Nanobody variants against a BppU N-terminal domain-containing protein

An aspartate on a strand of the BppU N-terminal domain-containing protein marks the middle of the binding site, offering a partner both its backbone and its negative charge. Beside it lies a hydrophobic patch, and farther along a loop with another acidic side chain. All structures and binding outcomes here are predictions, with no measured affinity behind them.

Target sequence: MSFFVVKNRIHLTRGDSAEFDLTIRDRVTGSVFIPGDGDRLTFTLKRFITDKDPVLTKTLGQGIRQEQDSCVLVFLPEDTRHLSCGRYIYEVKLVRGTGYTDTIIPARDFFLERSVMERGTE

Starting nanobody: QLQLVESGGGLVQAGGSMRLSCAASGTGTLYLGGWHRQAPGKQRELVAKIKDGRTRYDDSVKGRFTISRDNTKNTVYLQMNSLKVEDTAVYYCAASGPGIINMRYWGQGTQVTVSS

The two are predicted to dock like this:
């Protein structure tokens, strides 16, 4: 199988804790791919795709936790507390130890939202 | 709003057995896929996971615990045999939706207490 249905927009309230499950599948076998010691998985958040620097980066061991055969993208309050609310874009890339690189999730919307309490008079 | 509801916890003697259940209610499609536990003063840890018919277990429970799923009832089970005092914890079920990236949902937790 060469086609993959992809896409979730992320909605996160600023300052909240959240965990997101990442499921990476081998395109040929359909089996869940398990990153090895030499593999690198990176979540990158930008306000605009043309920005030089990301506003937040997460990697295996630093913001992405491996749970046996799955990966968990972890957000803590301090990750977003100081970011402006609004629309961002994110991307997830895999770089294998061999150098093989794959965009697991191409650029997709990430909405950072205020709590109702923060916006109470608006 | 999604709810995950755990049931089946309680007090049991060491060497005994207990079965936990987790059912999803609410809107949306979710995979009920895992059990985690948190003992007092410790971090929450994975106990068992079921995904795409494959099961995975923490080494401390292999051979004693069995995770299973009933898709017709949208329910996941944890059968716990040969219970030990160190299995005492609050047990949480976890679920997420289909696809590559999905928010993880947690149940409220159910207390399991194993007495010597």
């Amino acid at each position: 199988m060469s086609f993959f249905v992809v896409k979730n927009r992320i909605h996160l309230t600023r300052g909240d804790s959240a965990e997101f499950d990442l499921t990476i599948r081998d395109r040929v076998t359909g089996s869940v791919f398990i990153p090895g010691d030499g593999d690198r998985l990176t979540f990158t958040l930008k306000r605009f795709i043309t920005d030089k620097d990301p506003v937040l980066t997460k990697t295996l061991g630093q913001g992405i936790r491996q749970e046996q055969d799955s990966c968990v993208l972890v957000f803590l309050p301090e990750d977003t507390r100081h970011l402006s609310c609004g629309r961002y874009i994110y991307e997830v890339k895999l770089v294998r130890g061999t150098g093989y690189t794959d965009t697991i999730i191409p650029a997709r919307d990430f909405f950072l939202e205020r709590s109702v309490m923060e916006r109470g008079t608006e | 709003q999604l709810q995950l509801v755990e049931s089946g916890g309680g007090l049991v003697q060491a060497g005994g057995s207990m079965r936990l259940s987790c059912a999803a209610s609410g809107t949306g499609t979710l995979y009920l896929g895992g059990w985690h536990r948190q003992a007092p003063g410790k971090q929450r840890e994975l106990v068992a996971k079921i995904k795409d018919g494959r099961t995975r277990y923490d080494d401390s429970v292999k051979g004693r615990f069995t995770i299973s799923r009933d898709n017709t009832k949208n329910t996941v089970y944890l059968q716990m045999n040969s219970l030990k005092v160190e299995d005492t914890a609050v047990y949480y079920c976890a679920a997420s939706g289909p696809g590559i990236i999905n928010m993880r949902y947690w149940g409220q937790g159910t207390q399991v207490t194993v007495s010597s």

Numbering runs sequentially along each chain, following no antibody scheme. The nanobody's CDR3 forms backbone hydrogen bonds with that aspartate, target Asp21, and with target Glu19 and Thr23. CDR2 reaches target Arg25 and the stretch from Glu67 to Ser70. Each variant is built on and compared with the working design, the best so far, which is initially the starting nanobody.

1. D52Q and D58Q in CDR2, together with N102R in CDR3, rank worse. In the working design, Asp52 forms a salt bridge with target Arg25, Asp58 grazes target Gln68, and Asn102 pairs its backbone with that of target Asp21. The variant has no reliable placement on the target. Losing the salt bridge is a plausible cost, but the three effects cannot be separated.

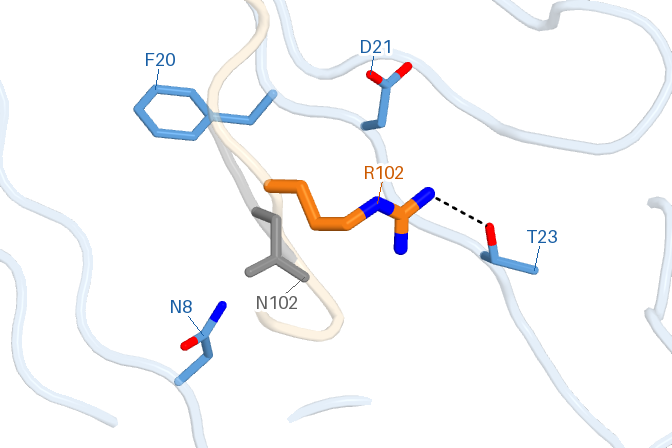
N102R, with the old side chain in gray, the new one in orange, and target Asn8, Phe20, Asp21 and Thr23 in blue. In every panel, a dashed line is a polar contact in that particular model; only those that persist from model to model count as bonds in the text.

2. With M103P in CDR3, predicted binding is much weaker. Binder Met103 rests against target Phe20, whereas the proline variant cannot be placed with confidence. Proline shortens the side chain and restricts the backbone, and the loop may not accommodate that in this sequence context.

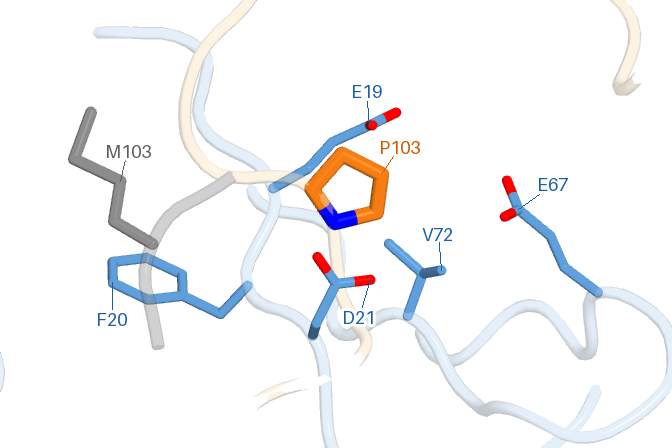
M103P, overlaid on the earlier design's pose, near target Glu19, Phe20 and Asp21.

3. R104H in CDR3 is computed to be strongly unfavorable. Binder Arg104 pairs its backbone with target Glu19 and forms salt bridges with target Glu19, Asp21 and Glu67, despite the nearby positive charge of target Arg65. No dependable pose emerges with histidine, which is shorter and mostly neutral and probably cannot span this acidic cluster.

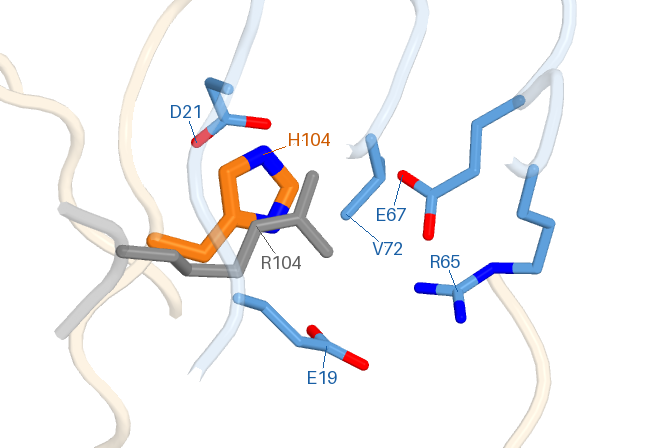
R104H, overlaid on the earlier pose, with target Glu19, Asp21, Arg65 and Glu67.

4. The variant carrying D58Q, I101Q and R104Y is far inferior by the score. Binder Ile101 normally lies against target Asn8, Phe20 and Ile105, so glutamine brings a polar group to a largely hydrophobic spot, while tyrosine removes the charge of binder Arg104. Either could be costly, although the variant's placement is too uncertain to show new contacts.

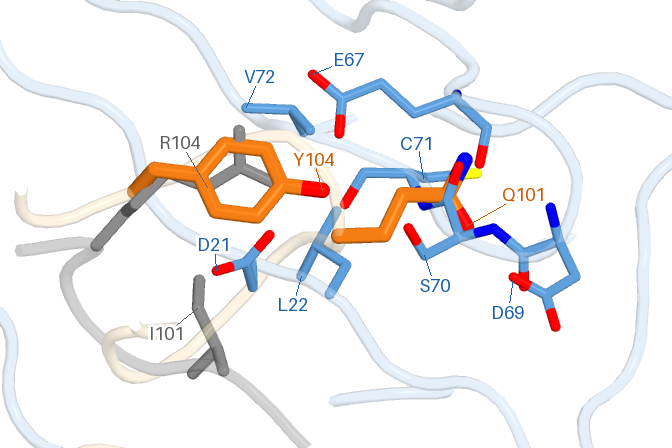
R104Y and I101Q, overlaid on the earlier pose, with target Asp21, Leu22, Glu67 and Val72 among the residues drawn.

5. I101P is expected to give a much weaker binder. It replaces the isoleucine that meets target Phe20 and Ile105, and leaves no trustworthy pose. Proline probably fills that space poorly, and it may distort the backbone between binder residues 100 and 102, both of which hydrogen-bond to the target.

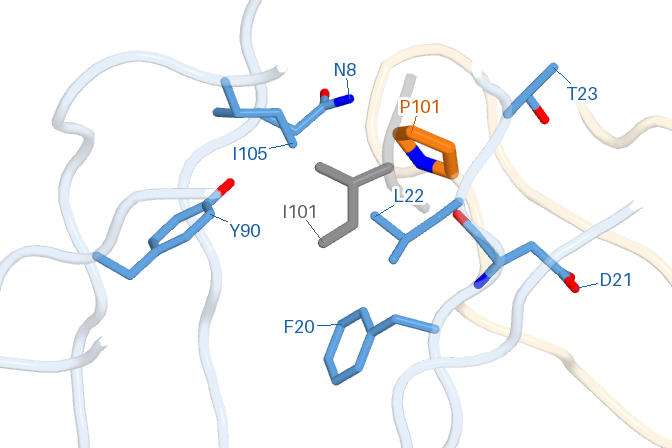
I101P, overlaid on the earlier pose, near target Asn8, Phe20, Tyr90 and Ile105.

6. D58I, M103F and R104Y together rank far worse. Phenylalanine keeps the position facing target Phe20 hydrophobic, but tyrosine cannot reproduce the salt bridges of binder Arg104. The new contacts are unresolved. Every replacement tried at 104 removes the full positive charge and accompanies a large loss, which makes that mutation the leading suspect.

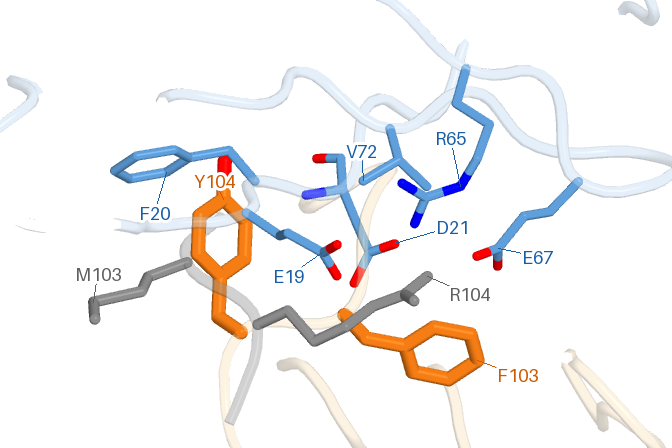
R104Y and M103F, overlaid on the earlier pose, with target Glu19, Phe20, Asp21 and Glu67.

7. Predicted binding is much weaker for R56T and D58E in CDR2 combined with S96N in CDR3. In the working design, Arg56 forms a salt bridge with target Asp69, and Ser96 hydrogen-bonds to target Asp21. Threonine gives up the charge, and asparagine may be too large for the serine's place. Without a settled pose, both explanations remain inferences.

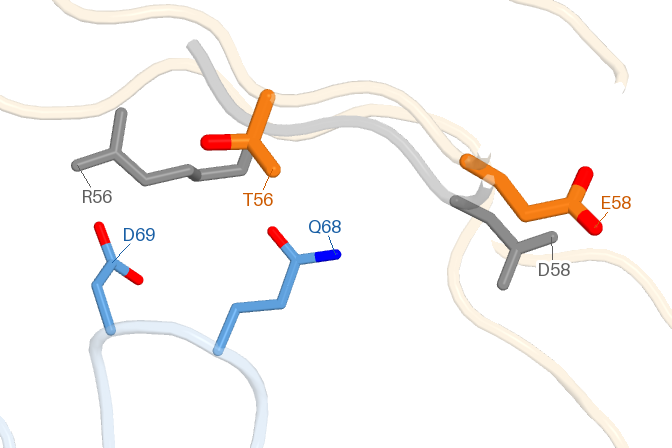
R56T and D58E beside target Gln68 and Asp69.

8. Y57K in CDR2, with P98G and G99Y in CDR3, is computed to be highly unfavorable. Binder Tyr57 hydrogen-bonds through its backbone to target Gln68, Pro98 has no lasting target contact, and Gly99 only brushes target Thr23. These contacts explain little, and the variant cannot be positioned reliably. Changing a proline and a glycine may reshape the loop.

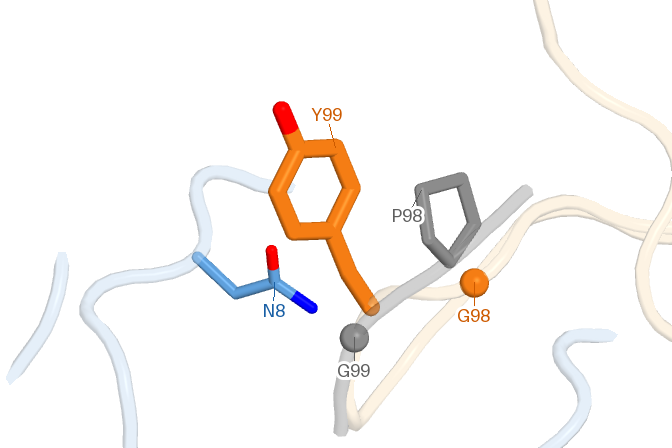
G99Y and P98G with target Asn8.

9. N102H is inferior by the score. Binder Asn102 holds target Asp21 through its backbone, which histidine could do in principle, yet the variant's binding mode is uncertain. The contacts offer no clear reason for the loss.

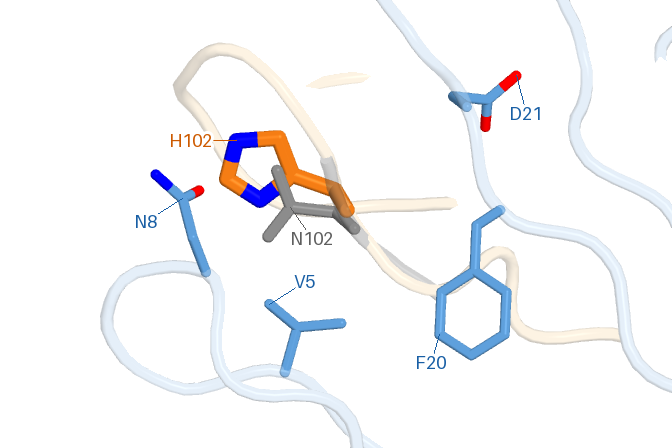
N102H with target Val5, Asn8, Phe20 and Asp21.

10. N102Q is superior by the score and joins the working design. Binder Gln102 keeps the same backbone pairing with target Asp21, so no new contact accounts for the gain. Comparison with histidine suggests that a flexible, neutral amide suits this position better than a ring does.

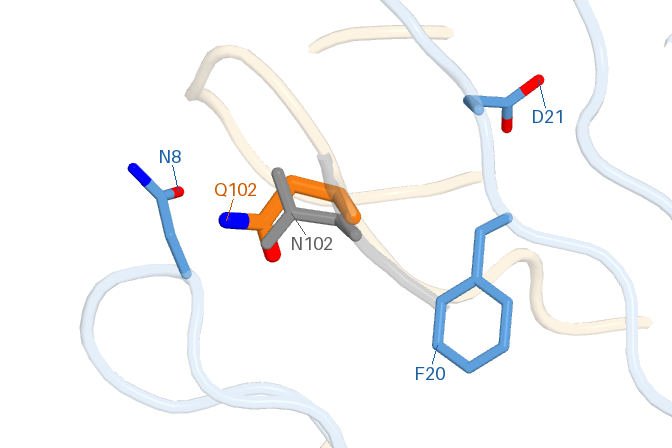
N102Q with target Asn8, Phe20 and Asp21.

11. The G99D variant is expected to be a far weaker binder. Binder Gly99 makes only glancing contact with target Thr23, and with aspartate no convincing pose is found. As with the earlier tyrosine, the loop may need glycine's small size or backbone freedom. Extra negative charge near an acidic site could also contribute.

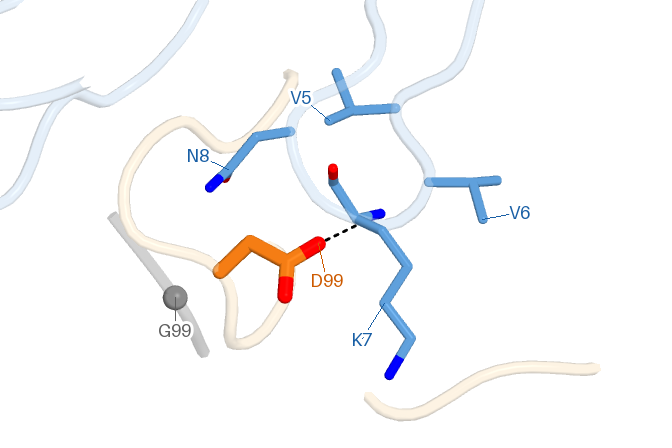
G99D near target Val5, Val6, Lys7 and Asn8.

12. K51I and G53D in CDR2, combined with M103P, rank far better, and all three are carried forward. Binder Lys51 lay against target Thr23, whereas Ile51 lies against target Asp69. Position 53 has no persistent contact before or after. Binder Met103, by now touching target Met1, Phe3 and Phe20, gives way to a proline nestled among target Phe3, Phe4, Val5 and Phe20. Elsewhere, binder Arg54 gains a salt bridge with target Asp69, binder Arg56 settles against the same aspartate, and framework Leu46 meets target Glu67. Salt bridges from binder Lys49 to target Asp69 and from binder Arg104 to target Glu19 are lost. Since M103P alone is strongly unfavorable in variant 2, its fit here probably depends on Gln102, the CDR2 mutations or both. No single mutation can take the credit.

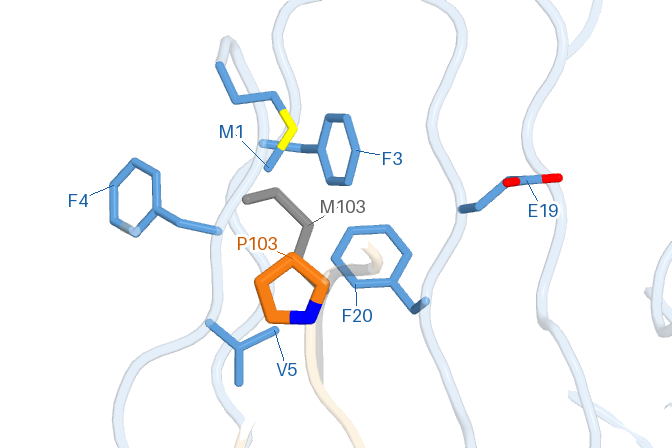
M103P with target Met1, Phe3, Phe4, Val5, Glu19 and Phe20.

13. L30I in CDR1 makes predicted binding much weaker. Neither side chain keeps a contact with the target, but the nanobody adopts a different pose. The effect appears indirect, perhaps because isoleucine's branching next to the backbone alters how the loops pack.

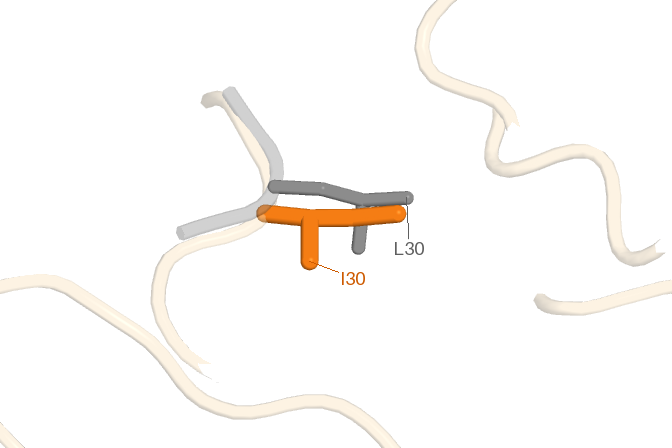
L30I, with the old binder overlaid on the new pose and no target residue close enough to draw.

14. Y105M in CDR3 ranks about the same, and the working design keeps its tyrosine. Both side chains lean on target Met1, which suggests that this contact does not require an aromatic ring.

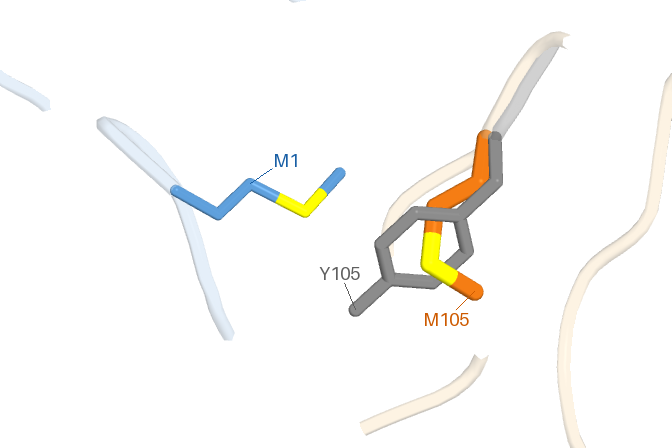
Y105M beside target Met1.

15. Together, I100Q, Q102L and P103V in CDR3 are far inferior by the score. The backbone hydrogen bonds to target Thr23 and Asp21 survive, but packing thins out. Binder Ile100 touches target Ile104 and Ile105, while Gln100 retains only Ile105. Binder Val103 keeps target Phe20 but loses the proline's contacts with Phe3, Phe4 and Val5. Backbone pairing seems insufficient without this hydrophobic cover, though each mutation's share is unknown.

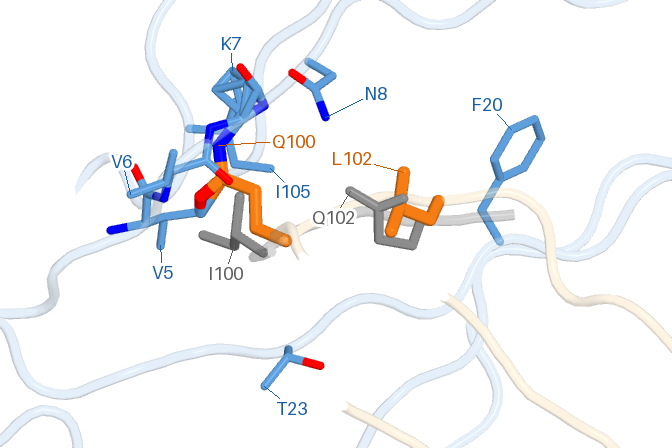
I100Q and Q102L with target Asn8, Phe20, Thr23 and Ile105 among the residues drawn.

16. Y31G in CDR1 is computed to be favorable and is kept. Binder Tyr31 hydrogen-bonds to target Arg25, while glycine makes no stable contact, so the contacts do not explain the gain. Removing the bulky ring may let neighboring loops settle more comfortably.

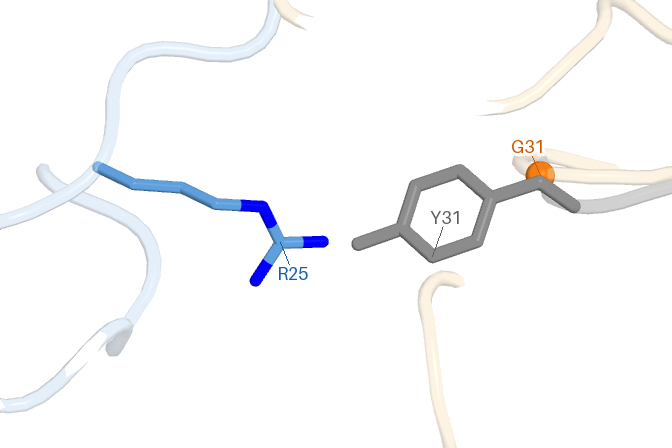
Y31G beside target Arg25.

The best design overall is variant 16, which carries Y31G, K51I, G53D, N102Q and M103P. It ranks far better than the starting nanobody, and its interface is predicted with confidence.

Final sequence: QLQLVESGGGLVQAGGSMRLSCAASGTGTLGLGGWHRQAPGKQRELVAKIIDDRTRYDDSVKGRFTISRDNTKNTVYLQMNSLKVEDTAVYYCAASGPGIIQPRYWGQGTQVTVSS

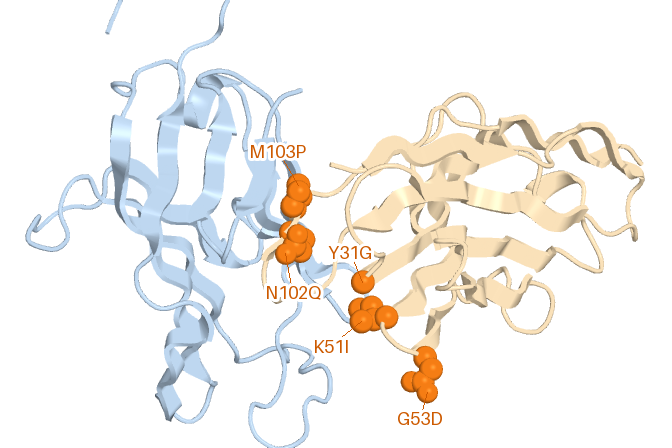
The whole final complex, with the target in pale blue, the binder in pale orange, and side chains that differ from the start as orange spheres.

The predictions favor a CDR3 that runs along the target backbone, with binder positions 100, 102 and 104 paired to target Thr23, Asp21 and Glu19. Glutamine is the best of the residues tried at 102. Hydrophobic side chains cover the adjoining patch: binder Ile100 on target Ile104 and Ile105, and binder Ile101 on target Ile10, Phe20 and Ile105. Binder Pro103 fits against target Phe3, Phe4, Val5 and Phe20, but is favored only alongside the accompanying mutations.

Around this core, the modelled interface matches charges. Binder Arg104 meets target Asp21 and Glu67, and binder Ser96 adds a hydrogen bond to Asp21. In CDR2, Lys49 pairs with target Glu67, Ile51, Arg54 and Arg56 gather around target Asp69, and Asp52 pairs with target Arg25.

On the binder, the predictions argue against replacing Arg104, putting proline at 101, or making the CDR3 isoleucines polar, although that last point rests on combined mutations. Positions with little or no target contact matter too: they favor glycine at 31 and 99, and leucine over isoleucine at 30.